Substitutions in an antibody Fv against Enterocin A immunity protein

The target, Enterocin A immunity protein from Streptococcus: MSALKWFSGGKNRKKEAVRILDLLIASHAQGYNQSQHFIKVLHQYQDELQSNGTSVPLIISRINVELASVLKEGKITVTPQESDYLKQLRAVSNIRYGY

The starting antibody Fv: VH: EVQLVQSGPELKKPGASVKVSCKASGYTITDFSLNWVRQAPGQGLEWMGWIITYISKPTYADDFKGRFVFSLDTSVSTAYLQISSLKAEDTAVYYCERPGDLGNWGQGTLVTVSS VL: DIQVTQSPSSLSASVGDRVTITCITSTDIGSIINWYQQKPGKVPKLLISGNTILLPGVPSRFSGSGSGTDFTLTISSLQPEDVATYYCLQIYAKTLTFGQGTKVEIK

Structure prediction before any mutation:
Amino acid sequence: MSALKWFSGGKNRKKEAVRILDLLIASHAQGYNQSQHFIKVLHQYQDELQSNGTSVPLIISRINVELASVLKEGKITVTPQESDYLKQLRAVSNIRYGY
Amino acid sequence: EVQLVQSGPELKKPGASVKVSCKASGYTITDFSLNWVRQAPGQGLEWMGWIITYISKPTYADDFKGRFVFSLDTSVSTAYLQISSLKAEDTAVYYCERPGDLGNWGQGTLVTVSS
Amino acid sequence: DIQVTQSPSSLSASVGDRVTITCITSTDIGSIINWYQQKPGKVPKLLISGNTILLPGVPSRFSGSGSGTDFTLTISSLQPEDVATYYCLQIYAKTLTFGQGTKVEIK
């Protein structure tokens, strides 16, 4: 897990968050109980992360709150692997390197 | 109930273009992503890419970047695959597929490219 | 793109035999792999989702196992209706990859 905890700035944190969102989108879009609304939300955050001038920690903090709401209100079932991806995404937001 | 009905077979010359349609019925096309898969005669399956139908965003496998374009027209519940600059090695059956456990595959569209 | 190597390319077995088909991926994909069956002249169908989940109507003689880079589809007792080509599909990455396929025949 050492590669996930770089102390170099927000650029590496952004790359890791985008990678995790890619995995979530692909896994969910190929699954049995997919939700296109959930996929859209994930993709919107991915696009926002890749835009210039936006604070990565602020985006990830907001995504943690909004994803919890989207999953609960939409009654969206995630797989154990997708739950692990969500946990990894929260871990990126907790890294304080170069913030 | 749920059906993906594809356009009929195509016979083309090298250098031409073709547009394969995939019409969805029995569900709202924006509720599921769509995969495109090809199978050359006597060969295995190749995943070409997918389109996130809710936002009309395509993703292509490396070998299918360039000449292959996925698109969507939600007003007629139809996805499209366009292939430009056709080559002989593009001869294949092309499938659209709704992913997930429901197993919804189009019937396939044979595209034959010969001089 | 993740490379997926499927073996064997073909096999012949008797009714009742145990059959195994292997897929090896170029990178660790956890357990995020599907298995498809394509009978001659038919469109493919999904048999096993996420490595271990049998779809409704799939006989219990089919099973998936493995993790990381090595995955196996097993048919515990081959039946005549199992004559088909089988494919794995890694669904871990942003872009997906089929194995090359394994043609299963009855001796």

The site comprised helical stretches of the target within residues 19–46 and 81–88, plus a loop bearing Gly31, Tyr32 and Gln34. All structures and binding effects here were calculated rather than observed experimentally. Numbering runs sequentially along each chain, and antibody residues are marked heavy or light. Each variant was compared with the parent sequence, the best design up to that point.

Heavy Asn35Gln/Gly100Val/Asp101Leu was computed to be strongly unfavorable. In the parent, heavy Asn35 hydrogen-bonded to target Gln30, while in CDR-H3, Gly100 grazed target residues 30–32 and Asp101 lay against target Tyr32. The variant could not be placed reliably. Each substitution added bulk or changed shape near the target loop, so crowding is plausible.

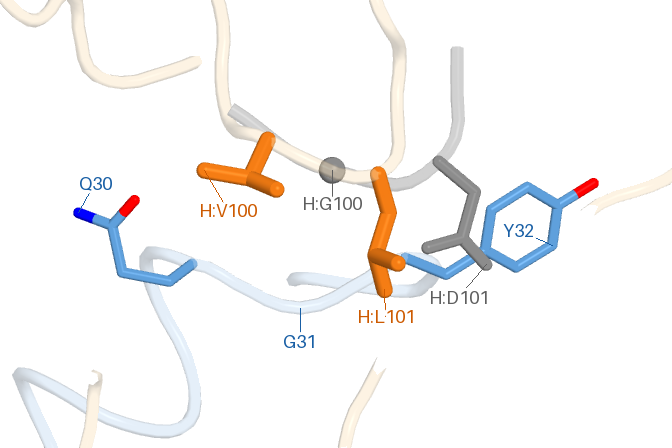
Heavy Gly100Val/Asp101Leu overlaid on the parent's pose near target Gln30, Gly31 and Tyr32, with old side chains gray, new ones orange and target residues blue. Here and below, any dashes link polar atoms that lie close in one sampled model; the text goes by what most predictions agree on, which may be fewer bonds.

Heavy Ile52Asn, in CDR-H2, ranked lower. The isoleucine had rested against target Ile39, and the variant's pose was uncertain. A short polar amide may have given up that hydrophobic contact without reaching another partner.

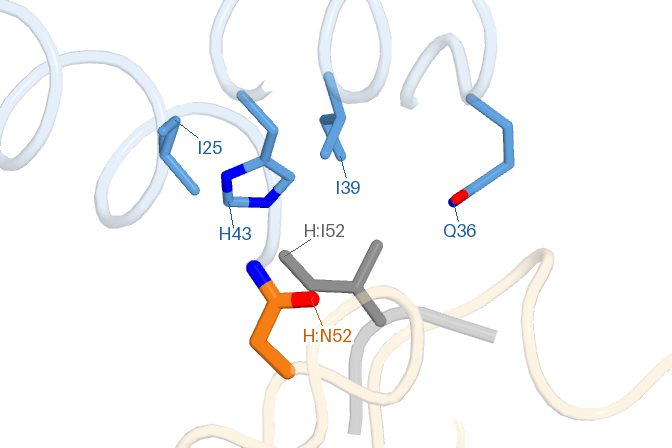
Heavy Ile52Asn with target Ile25, Gln36, Ile39 and His43.

Heavy Gly100Ile was predicted to diminish binding. No dependable pose emerged, but this lone substitution suggested that a branched side chain fits poorly so close to the target loop, consistent with the earlier valine.

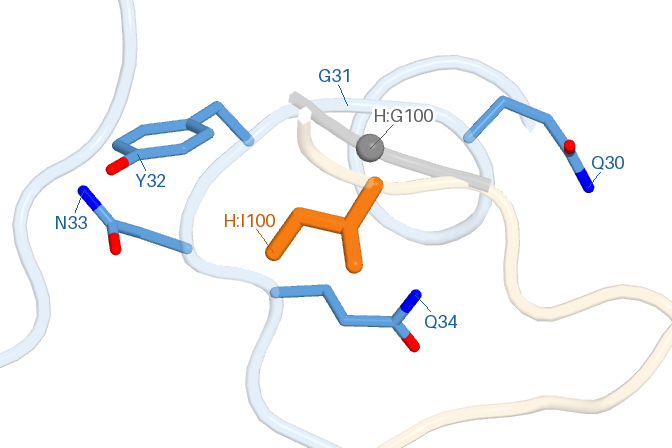
Heavy Gly100Ile beside target residues Gln30 through Gln34.

Heavy Ser33Thr/Tyr54Arg/Ile55Val gave a predicted loss. Heavy Ser33 had formed a backbone hydrogen bond with target Gln34, heavy Tyr54 had contacted target Gln36 and Lys40, and heavy Ile55 had met target Lys40 and His43. Arginine near that lysine could be repulsive, although the unresolved pose and simultaneous substitutions left the cause open.

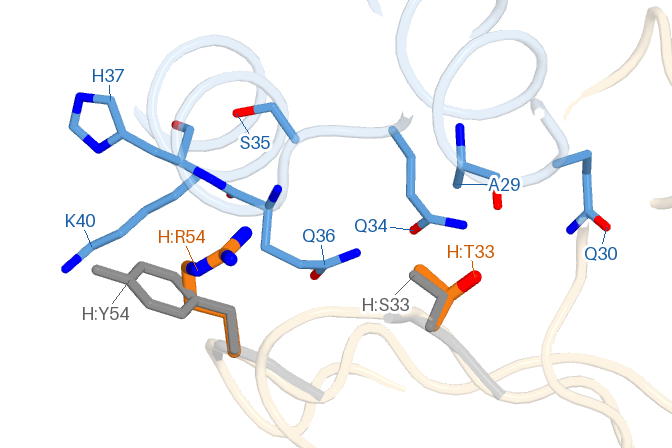
Heavy Tyr54Arg and Ser33Thr overlaid on the parent's pose near target Gln34, Gln36 and Lys40.

Light Leu96Gln, in CDR-L3, ranked far lower. Leucine had nestled against target Gln30, and the variant had no trustworthy placement. Even a polar target residue may favor a nonpolar neighbor, since a buried amide is costly unless its hydrogen bonds are satisfied.

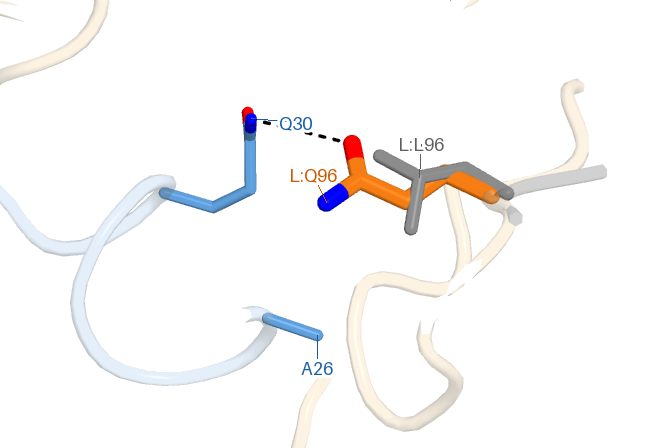
Light Leu96Gln with target Ala26 and Gln30.

Light Ile91Val left predicted binding essentially unchanged. The shorter CDR-L3 side chain lost steady contact with target Gln30, while heavy Thr53 gained a backbone hydrogen bond with target Gln36, perhaps compensating. The parent sequence was still the starting design.

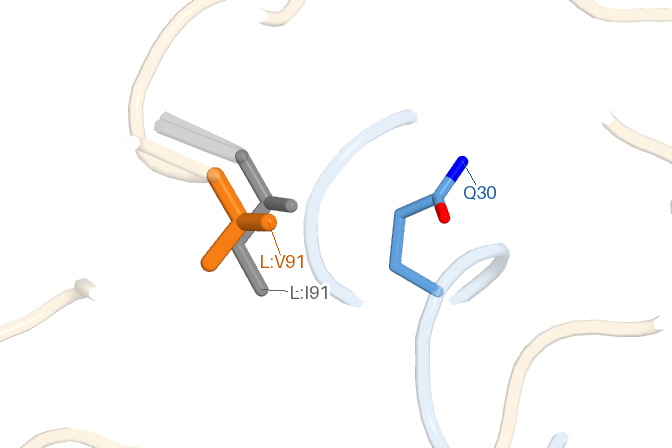
Light Ile91Val with target Gln30.

Heavy Gly103Asp was predicted to boost binding and became the parent sequence. Neither residue consistently touched the target. Elsewhere, heavy Pro99 gained a backbone hydrogen bond with target Gln34, the backbones of heavy Asp101 and target Tyr32 paired, and light Ile32 reached target Ser27. The effect was probably indirect, perhaps from aspartate restricting the flexibility of CDR-H3.

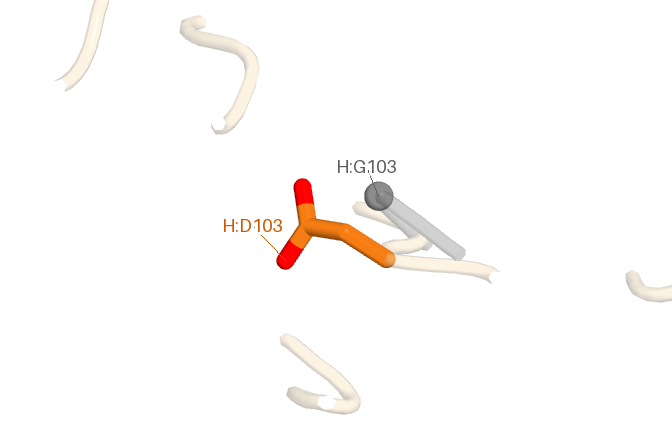
Heavy Gly103Asp, with no target residue near enough to draw.

Light Ile32Phe/Lys94Arg/Thr95Lys produced a large predicted loss. Light Ile32, in CDR-L1, had fitted against target Ser27, Gln81 and Tyr85; light Lys94 had touched target Asp22, and light Thr95 had no steady partner. Phenylalanine may have been too large for that space, but the pose was unreliable and no substitution was isolated.

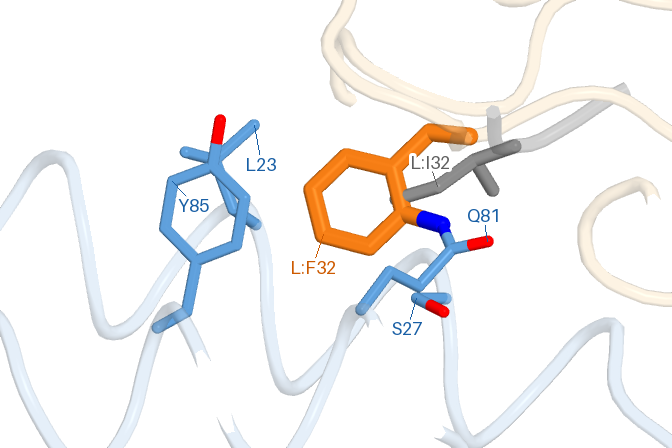
Light Ile32Phe with target Leu23, Ser27, Gln81 and Tyr85.

Heavy Asp101Gly with light Ile29Asp/Lys94Arg was computed to be favorable, and all three were carried forward. Heavy Gly101 gave up side-chain contact with target Tyr32 but kept the backbone hydrogen bond. Light position 29, previously unengaged, formed a salt bridge with target Arg19, and light Arg94 added one with target Asp22. Matching these opposite charges plausibly helped, though credit belonged to the combination. Arginine at light 94 was therefore unlikely to explain the preceding loss alone.

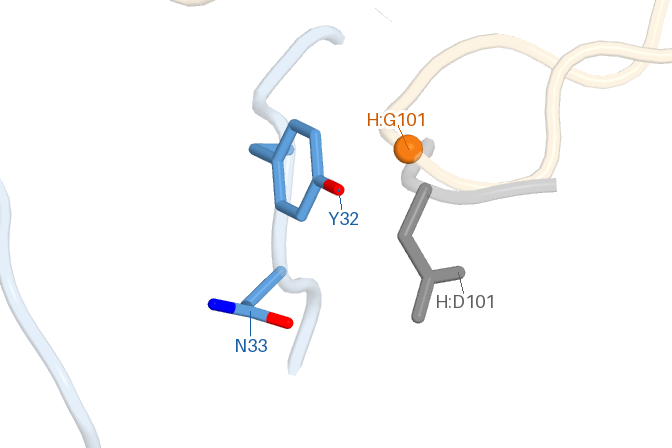
Heavy Asp101Gly with target Tyr32 and Asn33.

Light Ile32Val ranked about level with the parent and was not retained. Valine kept contact with target Gln81 but not Ser27, and heavy Ile55 slipped away from target Lys40. A slightly smaller aliphatic side chain appeared tolerable here.

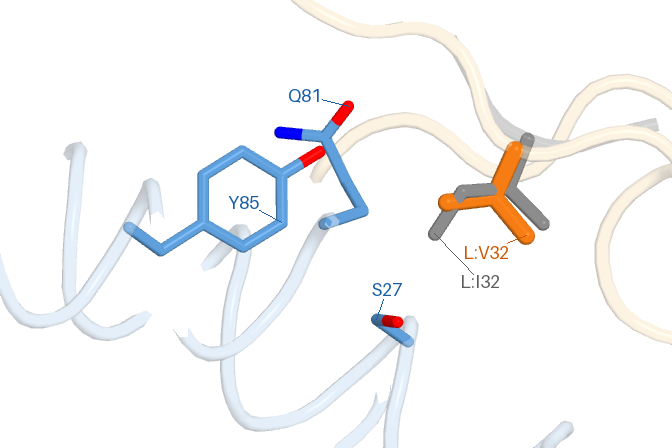
Light Ile32Val with target Ser27, Gln81 and Tyr85.

Heavy Ile52Gln/Lys57Gln was computed to be neutral, so the parent stood. Heavy position 52 traded its contact with target Ile39 for a hydrogen bond to target His43, which heavy position 57 released. Heavy Asp31 gained a backbone hydrogen bond with target Gln36, while contacts from heavy Ser33, Tyr54 and Ile55 were lost. Glutamine's longer reach may explain why it was accommodated at 52 when asparagine was not, although the accompanying changes clouded the comparison.

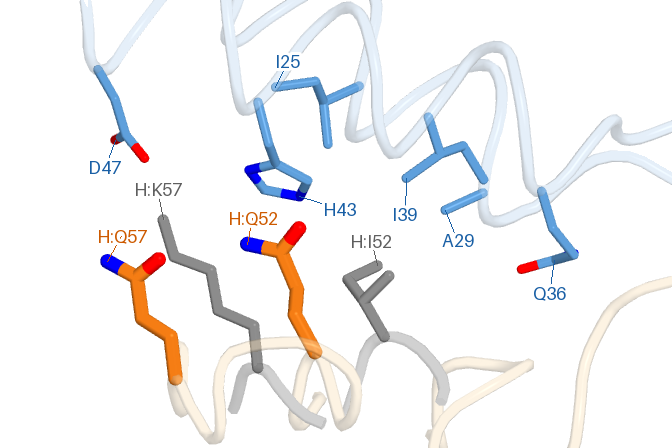
Heavy Ile52Gln/Lys57Gln with target residues including Gln36, Ile39 and His43.

Heavy Asp31Asn/Lys57Asn/Gly101Asn made little predicted difference and was also set aside. Heavy Asn31 only brushed target Gln34 and Gln36, as aspartate had. Heavy Asn57 preserved the hydrogen bond to target His43, suggesting that it needed no positive charge. Heavy Asn101 kept the backbone bond and restored contact with target Tyr32, without evident benefit.

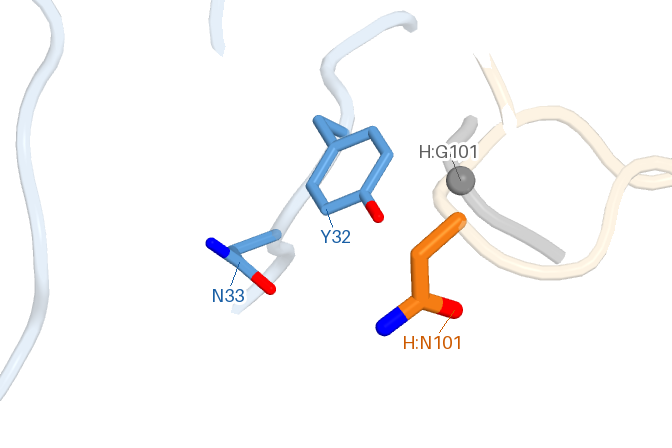
Heavy Gly101Asn with target Tyr32 and Asn33.

Heavy Trp50Gln with light Tyr92Lys/Arg94Met was predicted to diminish binding. The CDR-H2 tryptophan had covered target Ile25, Ala26, Ala29 and Gln30, whereas glutamine offered just a hydrogen bond to target Gln30. Light position 92 left target Leu23, and light Met94 touched target Ala26 instead of pairing with Asp22. The salt bridge to target Arg19 also disappeared. The new contacts apparently could not replace the aromatic surface and charge pairing.

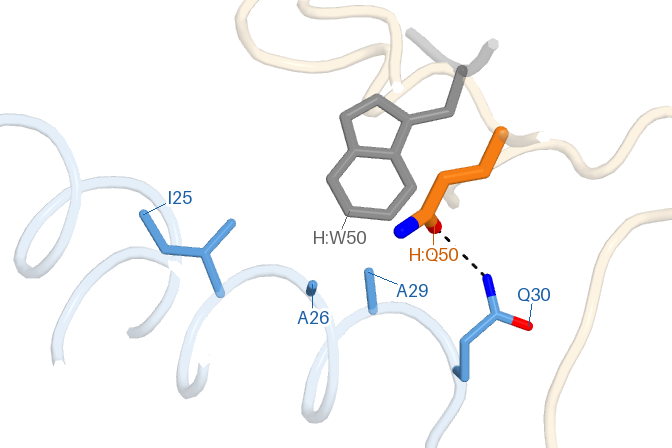
Heavy Trp50Gln with target Ile25, Ala26, Ala29 and Gln30.

Heavy Tyr54Leu with light Gly30Gln brought a predicted gain and became the parent sequence. Leucine preserved the tyrosine's contacts with target Gln36 and Lys40, so the ring seemed dispensable. Light Gln30 kept the backbone hydrogen bond with target Tyr85, while its side chain lay against target Leu23 and Tyr85 and hydrogen-bonded to target Gln88. Heavy Thr53 gained hydrogen bonding to target Gln36, heavy Lys57 lost its bond to target His43, and light Asp28 took over target Arg19 from light Asp29. The glutamine's added contacts were a likely contributor, but neither substitution was tested alone.

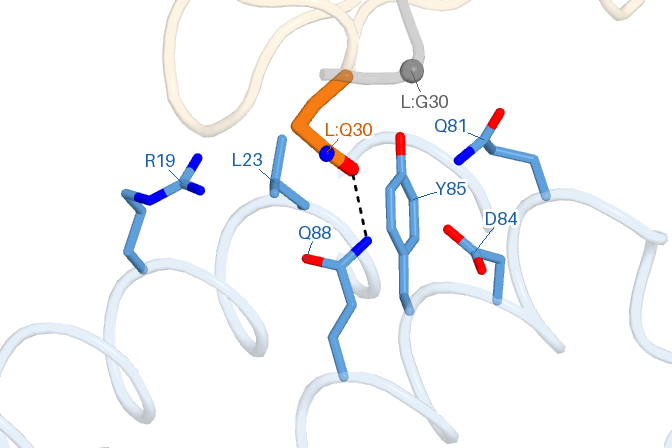
Light Gly30Gln with target residues including Leu23, Tyr85 and Gln88.

Heavy Ile52Arg/Pro99Ser/Gly101Tyr ranked far below the parent. Heavy Arg52 left target Ile39 for a salt bridge with target Asp22, and heavy Ser99 added a hydrogen bond to the backbone of target Ala29. However, heavy Tyr101 touched target Tyr32 without the backbone pairing, and heavy Ser33 and Thr53 lost hydrogen bonding at target Gln34 and Gln36. Disrupting that network may have outweighed the new bonds.

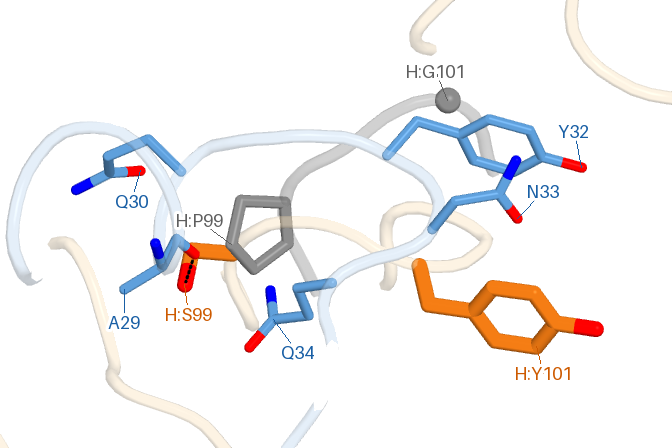
Heavy Pro99Ser/Gly101Tyr with target Ala29, Gln30, Tyr32, Asn33 and Gln34.

The best design combined heavy Tyr54Leu/Asp101Gly/Gly103Asp with light Ile29Asp/Gly30Gln/Lys94Arg. It ranked far higher than the start and had a confidently modelled interface.

Its sequence: VH: EVQLVQSGPELKKPGASVKVSCKASGYTITDFSLNWVRQAPGQGLEWMGWIITLISKPTYADDFKGRFVFSLDTSVSTAYLQISSLKAEDTAVYYCERPGGLDNWGQGTLVTVSS VL: DIQVTQSPSSLSASVGDRVTITCITSTDDQSIINWYQQKPGKVPKLLISGNTILLPGVPSRFSGSGSGTDFTLTISSLQPEDVATYYCLQIYARTLTFGQGTKVEIK

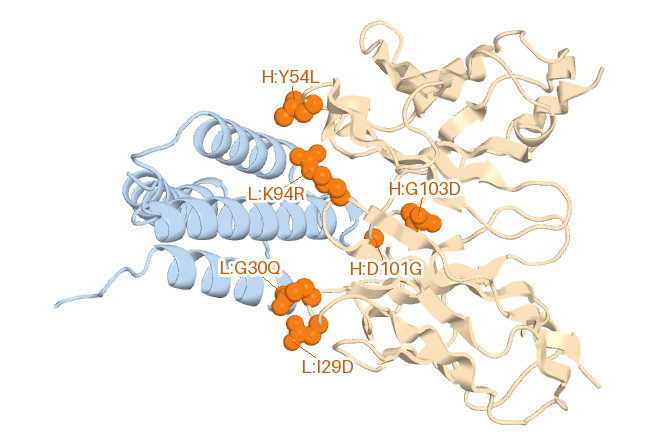
The final complex, with the target pale blue, the antibody pale orange and side chains that differ from the start as orange spheres.

For this target, the predictions favor surrounding target Gln30 with heavy Asn35 as a hydrogen-bond partner and heavy Pro99, light Ile91 and light Leu96 as nonpolar neighbors. They favor hydrophobic side chains along the helices: heavy Trp50 at target Ala26, heavy Ile52 at target Ile39, heavy Leu54 and Ile55 near target Lys40, and light Tyr92 at target Leu23. Target Tyr32, Gln34 and Gln36 call for hydrogen bonds, many through the backbone, with glycine at heavy 100, a small residue at heavy 101 and aspartate at heavy 103 in apparent support.

On the light chain, the predictions favor a CDR-L1 aspartate facing target Arg19, Arg94 facing target Asp22, Gln30 reaching target Tyr85 and Gln88, and a modest aliphatic residue at 32. They disfavor branched bulk at heavy 100, asparagine at heavy 52, glutamine at light 96, and combinations that gain new polar contacts at the expense of broad packing or established hydrogen bonds.